The target is the gliding motility-associated protein GldM C-terminal domain-containing protein from Flavobacterium.

Target sequence: MKNVSRKYLLLICFISILCQSQEIIKRQGFAVSVNAKFLEASMTKEEFKTATFGVHSFYPEMVGRVGLKGFTVKYTGQKEIVIKGNKLTDVALRGLSKLKRGDQITIYDAISKPDGNYLVEIRYPMIITIL

Starting nanobody, numbered sequentially along the chain: QVQLVESGGGLVQAGGSLRLSCAASGRTSSIKVMGWFRQAPGKEREFVAAITWRFGFTYYADSVKGRFTISRDNAKNTVYLQMNSLKPEDTAVYYCAALRRIRRLYSSGSYDYWGQGTQVTVSS

In silico complex, binder last:
């Protein structure tokens, strides 16, 4: 009886580690990134205005090796904006100025620079809530 | 539910030019990439060129770079392949293909929809 709580503690820790490992294993491929954040983030309009746009790799060996060639930005209540390159256009900056606290930015349909003879799939969009 | 129809194939002398067209119809809103493959008798189907629909970025097999140009007309849901400086080794059936996801553009197995093909024959 005196070792029952330790055994449960070890089991709980093992189950927690296994769950985190399953979550990591399920994420494959690449995500668009904004200031190295991906999937979901919150930031001010000024932080987004000056942000670095890139590609996050869920493969450790590919970190920093995939470049961003284009993406689509959707602001709350506005038409989507197609951007070639990795910087906001003047159209995207004007749309940004109209956003209010709590509005969202969705970034999707990103395309990578080629790695050798093929494009990698950037499958994960990003959702940003304006602070 | 996407249909692809090629046209513009034919017989041409070496050094000549041809322009292929591929018209897409049906549920075309799902298309992210359109491309061209070719297959010579007794050989496997090989990648020629591709264009991304939204961005217009182009990709070419090394064997055709500088001679072939892929382009698109989004209003007509049509992709074109301008083939210049044609060689006898360009002789093949050319297939238009469409891909619903931006991924392995050079692999025929990635493409979701295929046309019937158009014959290009380059005589020496």

All structures and binding effects described here are predicted by computation, not measured in a laboratory.

The first mutant, F57S in the binder's CDR2 loop, ranks worse than the starting sequence. Phe57 lies against the target's Lys69, Lys84 and Ile111. Lysine is charged only at its tip, so its hydrocarbon stem can support an aromatic ring much as isoleucine does. Serine is probably too small to cover this surface, although the mutant cannot be placed reliably on the target. The starting nanobody remains the parent sequence, on which the next edit is made.

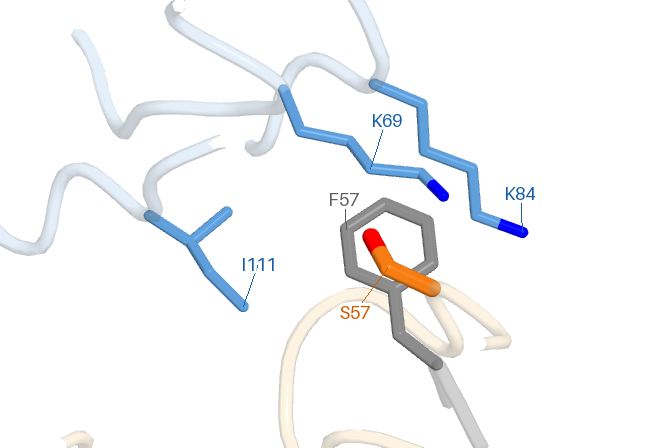
F57S is shown with the old side chain in gray, the new one in orange, and target residues Lys69, Lys84 and Ile111 in blue. Dashes in these pictures mark polar contacts in a single prediction; the description keeps to bonds found in a majority of the models.

R103A, in CDR3, is predicted to be tolerated, ranking about level with the parent sequence. Binder Arg103 rests against target Glu121 without forming a salt bridge. Trimming it to alanine costs little, which suggests that this contact is minor, but the mutant's binding geometry is uncertain. The edit is not kept.

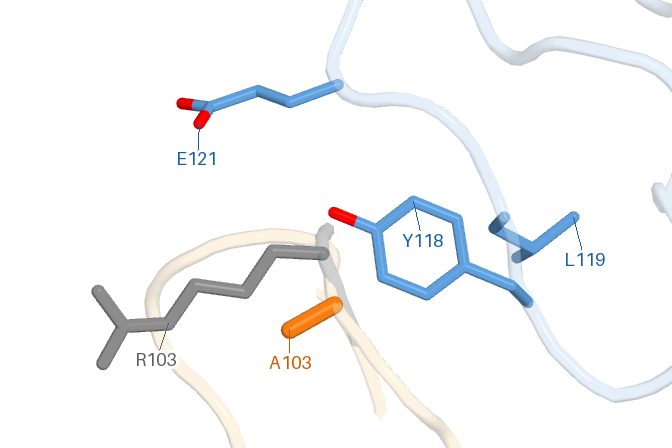
R103A is shown near target residues Tyr118, Leu119 and Glu121.

With R54F in CDR2, predicted binding is weaker. Binder Arg54 forms salt bridges with the target's Glu80 and Asp109 while leaning on Val82. Phenylalanine could in principle suit the valine, but it offers nothing to the carboxylates. No dependable structure emerges for the mutant, so the lost charge pairing is an inferred cause. Arginine stays.

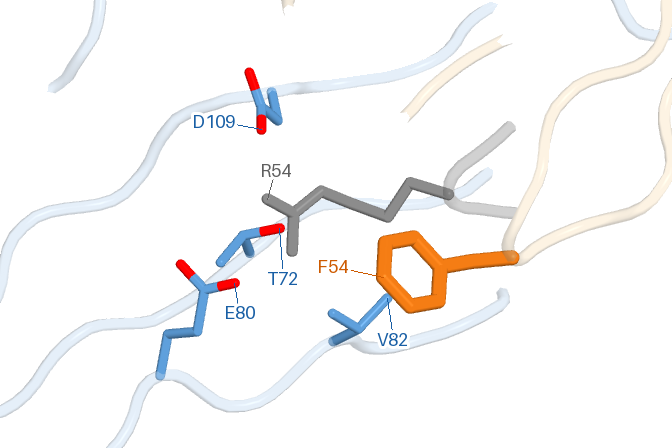
R54F is shown among target residues Thr72, Glu80, Val82 and Asp109.

The CDR2 edit T52S leaves predicted binding essentially unchanged. Binder Thr52 sits against target Ile111, whereas serine, which lacks threonine's methyl group, only grazes it. The contact between binder Tyr59 and target Leu119 also disappears. These losses seem affordable, but the edit brings no gain and is not carried forward.

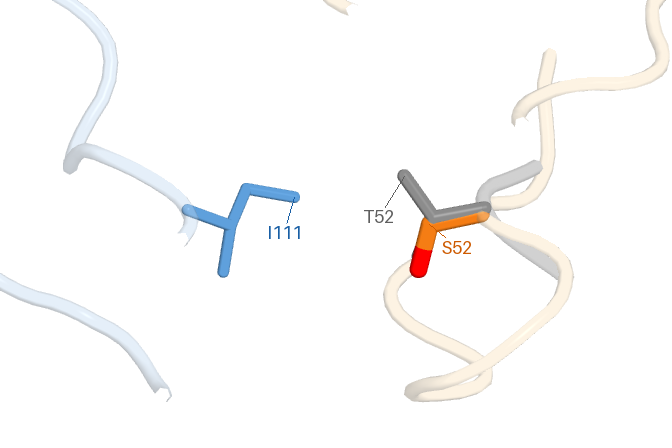
T52S is shown beside target residue Ile111.

Y106N, in CDR3, is predicted to be advantageous. Both the old tyrosine and the smaller asparagine touch Asn117 in a target loop, so the local contacts do not explain the gain. Elsewhere, binder Arg54 adds packing against target Asp109, and binder Tyr59 meets target Pro114. Removing a bulky ring may let the nanobody settle a little differently. This mutant becomes the parent sequence.

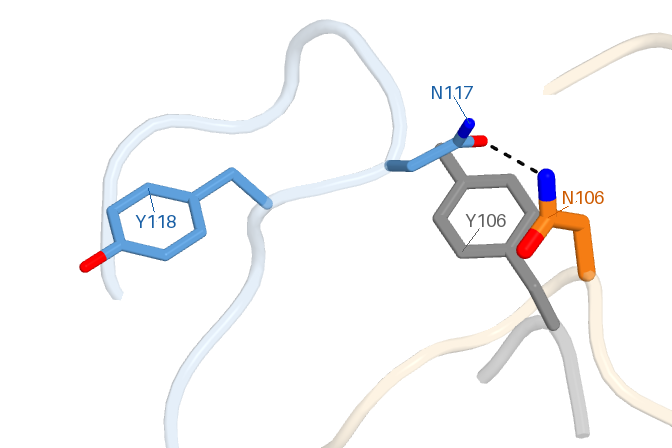
Y106N is shown with target residues Asn117 and Tyr118.

F55N, in CDR2, is predicted to diminish binding sharply. Binder Phe55 nestles against the target's Gly70, Phe71, Val82 and Ile111, and its backbone hydrogen-bonds to target Lys84. Glycine has no side chain, so it can leave room for a flat ring to lie close to a strand. Asparagine's small amide probably cannot fill that space, though the mutant's placement is too uncertain to confirm it. The edit is dropped.

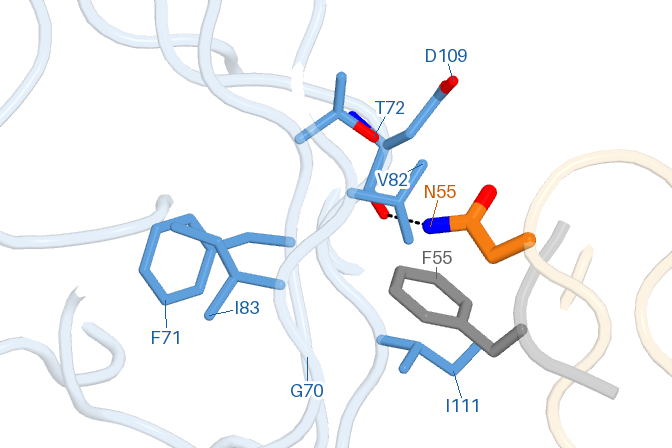
F55N is shown with target residues including Gly70, Phe71, Val82 and Ile111.

The mutant carrying Y59L, also in CDR2, ranks far worse and is set aside. In the parent sequence, binder Tyr59 lies against target Pro114, and aromatic rings often pair well with proline. Leucine is hydrophobic too, but it is shorter, branched and without a hydroxyl. Tyrosine's reach or shape may be what matters, although there is no trustworthy model of the new contacts.

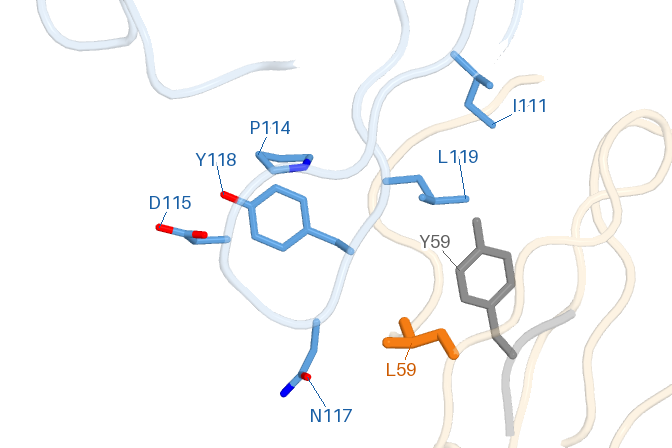
Y59L is shown near target residues including Ile111, Pro114 and Leu119.

F57L is predicted to be severely damaging. It removes the binder ring that spans target Lys69, Lys84 and Ile111, and the resulting complex has no well-defined arrangement. Since leucine and serine both lose ground here, hydrophobic character alone appears insufficient, and the surface may need a broad, flat side chain. The parent sequence keeps Phe57.

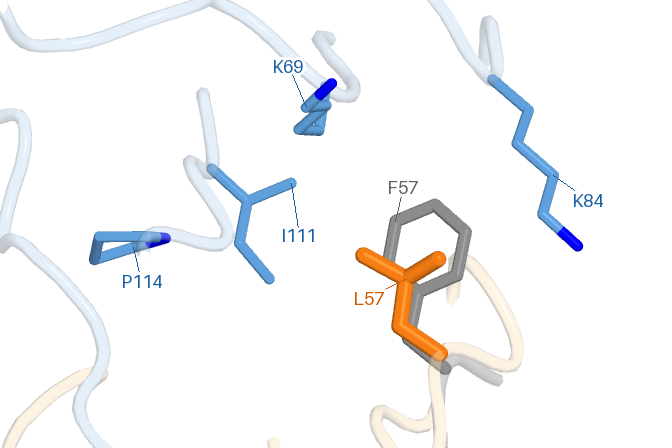
F57L is shown with target residues Lys69, Lys84, Ile111 and Pro114.

Predicted binding is stronger with R54K. The binder's new lysine preserves the salt bridges to target Glu80 and Asp109 and the contact with Val82. It gives up arginine's extra packing against Asp109 but gains a hydrogen bond to target Thr72. Taken with R54F, this suggests that the acidic patch needs a positive charge, and that lysine's compact tip fits it better than arginine's wide one. R54K joins Y106N in the parent sequence.

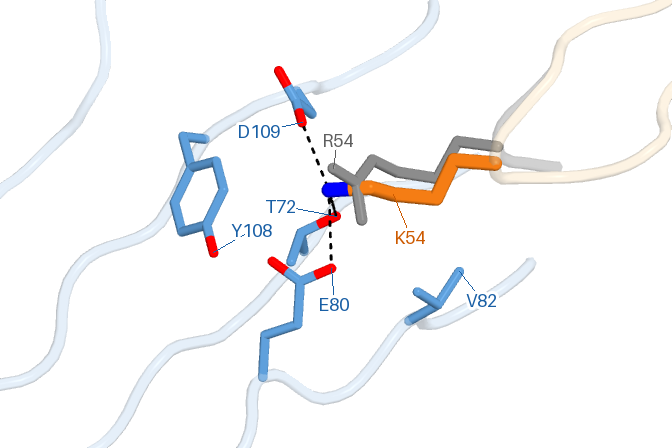
R54K is shown among target residues Thr72, Glu80, Val82, Tyr108 and Asp109.

F57M ranks worse than this updated parent sequence. Methionine at binder position 57 still reaches target Lys69 and Ile111, but it loses phenylalanine's contact with Lys84. A flexible, narrow chain apparently covers only part of the surface that the ring spans, in keeping with the serine and leucine results. The edit is discarded.

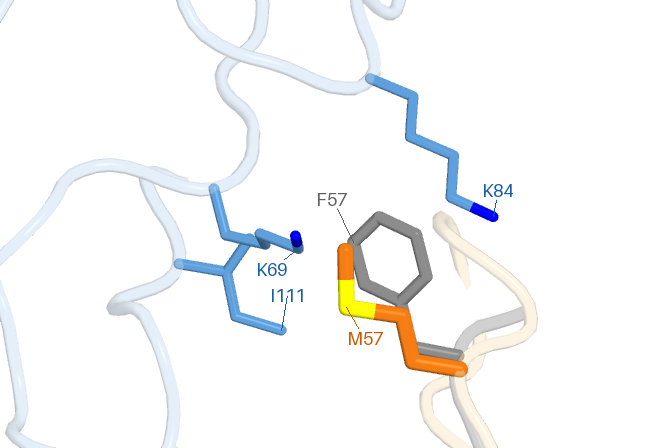
F57M is shown against target residues Lys69, Lys84 and Ile111.

In CDR3, R101N is predicted to diminish binding. Binder Arg101 makes a salt bridge with target Glu121, but it also sits near the positive charge of target Arg123. Asparagine removes both the attraction and the possible repulsion, and finds no lasting partner on the target. Binder Thr52 also loses touch with target Ile111. The salt bridge seems to be worth more than the nearby like charge costs, and Arg101 is retained.

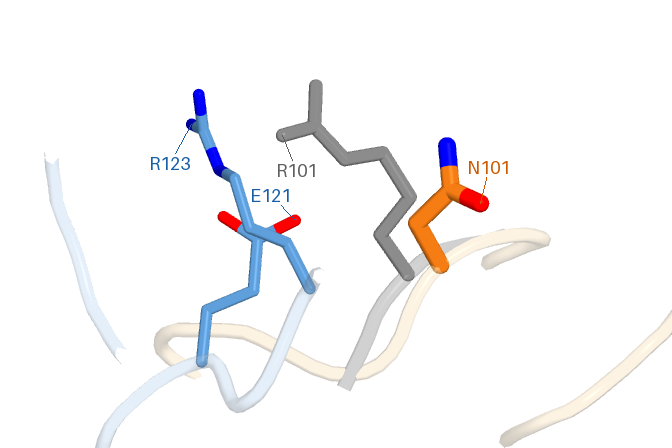
R101N is shown with target residues Glu121 and Arg123.

F55H is predicted to boost binding. Histidine keeps the binder's packing against target Gly70, Phe71, Val82 and Ile111, along with the backbone hydrogen bond to Lys84. It also adds hydrogen bonds to the backbone of target Phe71 and Ile83. In CDR3, binder Ile102 gains contact with target Asp109, and binder Arg103 with target Glu121. The comparison with asparagine is instructive: polarity alone does not help here, but polar atoms within a ring can apparently fill the site and engage the exposed backbone at once. The parent sequence takes on F55H.

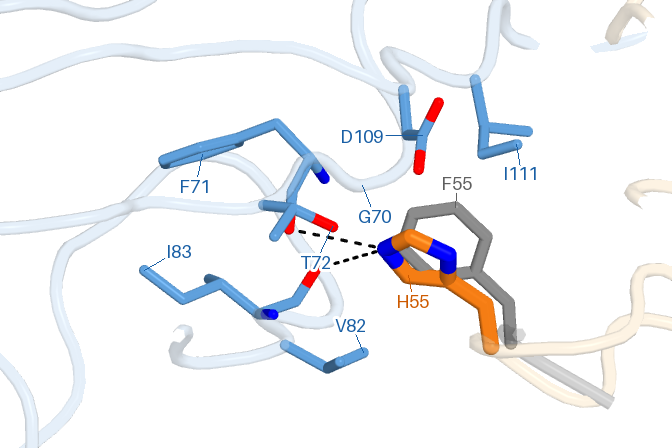
F55H is shown with target residues including Gly70, Phe71, Val82, Ile83 and Ile111.

F57Y ranks about the same as the parent sequence. Tyrosine maintains the ring's contacts with target Lys69, Lys84 and Ile111 and adds a hydrogen bond to the Lys69 backbone, while binder Tyr59 also gains a hydrogen bond to that lysine. The result supports a need for an aromatic ring here. The added bonds may yield little because polar groups must give up bonds to water to form them. Phe57 stays in place.

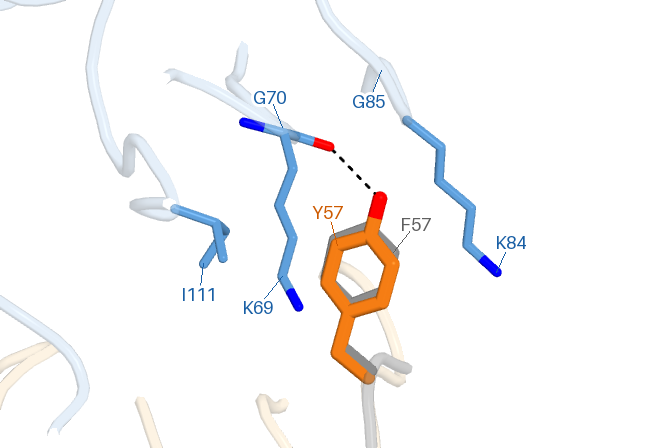
F57Y is shown beside target residues Lys69, Gly70, Lys84, Gly85 and Ile111.

With Y59S, predicted binding is much weaker. In the current parent sequence, binder Tyr59 rests on target Leu119, whereas serine makes no consistent contact. The effects spread: binder His55 loses its hydrogen bond to the target Ile83 backbone, binder Ile102 shifts from target Asp109 to Glu121, and binder Arg103 leaves Glu121. Together with Y59L, this suggests that the long aromatic side chain helps to seat the whole interface. The edit is not adopted.

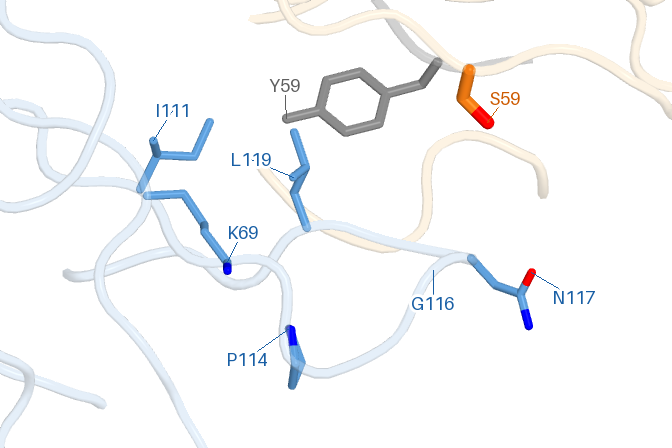
Y59S is shown near target residues including Lys69, Pro114 and Leu119.

The CDR3 edit L105I is predicted to be tolerated, with no clear change in rank. Isoleucine touches target Leu119 just as the binder's leucine does, so this contact seems indifferent to where the side chain branches. The parent sequence is unchanged.

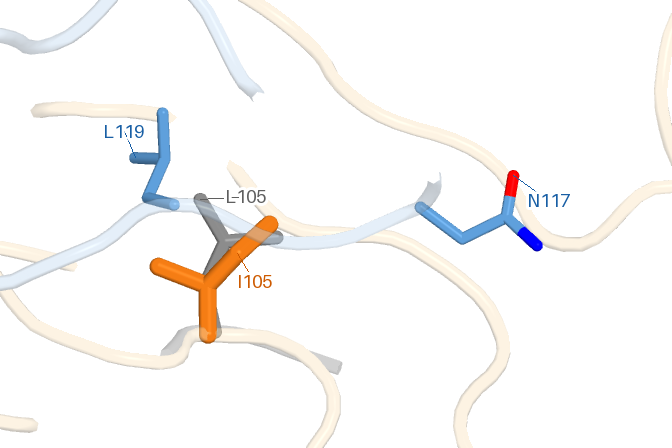
L105I is shown with target residues Asn117 and Leu119.

At the same position, L105E ranks better. Where leucine simply lies against target Leu119, glutamate hydrogen-bonds to that residue's backbone and rests against target Tyr118. Binder Tyr59 also gains a hydrogen bond to target Lys69. Glutamate forms no salt bridge, so the benefit plausibly comes from gripping the loop's backbone, which the side chains of leucine and isoleucine cannot do. The edit is kept.

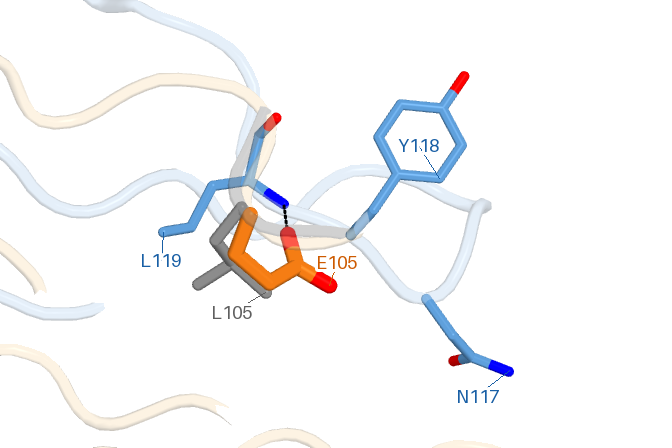
L105E is shown with target residues Asn117, Tyr118 and Leu119.

The best design overall combines R54K, F55H, L105E and Y106N. It ranks far better than the starting nanobody, and its interface is predicted with confidence.

Final sequence: QVQLVESGGGLVQAGGSLRLSCAASGRTSSIKVMGWFRQAPGKEREFVAAITWKHGFTYYADSVKGRFTISRDNAKNTVYLQMNSLKPEDTAVYYCAALRRIRRENSSGSYDYWGQGTQVTVSS

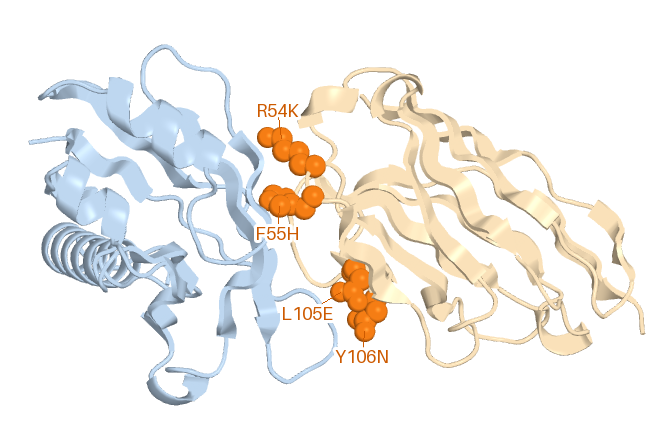
The whole final complex is shown with the target in pale blue, the binder in pale orange, and the side chains that differ from the start as orange spheres.

Against this target, the predictions favor a CDR2 that presents rings beside a positive charge. Binder position 54 pairs with the target's acidic Glu80 and Asp109, with lysine preferred to arginine. Position 55 does best with histidine, a ring that can also hydrogen-bond to the target's strands. Position 57 calls for phenylalanine or tyrosine across target Lys69, Lys84 and Ile111, and position 59 for tyrosine, which in the final model links target Lys69 and Leu119.

In CDR3, the predictions favor arginine at 101 opposite target Glu121, glutamate at 105 to engage the backbone of target Leu119, and asparagine over tyrosine at 106, although that residue makes no steady contact in the final model. Binder Lys32 forms a salt bridge with target Asp109, Ile102 touches target Asp109, Ile111 and Leu119, and Arg104 meets target Tyr118 and the Leu119 backbone, but no mutant tests these positions. Serine at 52 and alanine at 103 appear tolerated. The edits to avoid are those that remove the positive charge at 54 or 101, or that put a non-aromatic side chain at 55, 57 or 59, where every such replacement tried is predicted to weaken binding.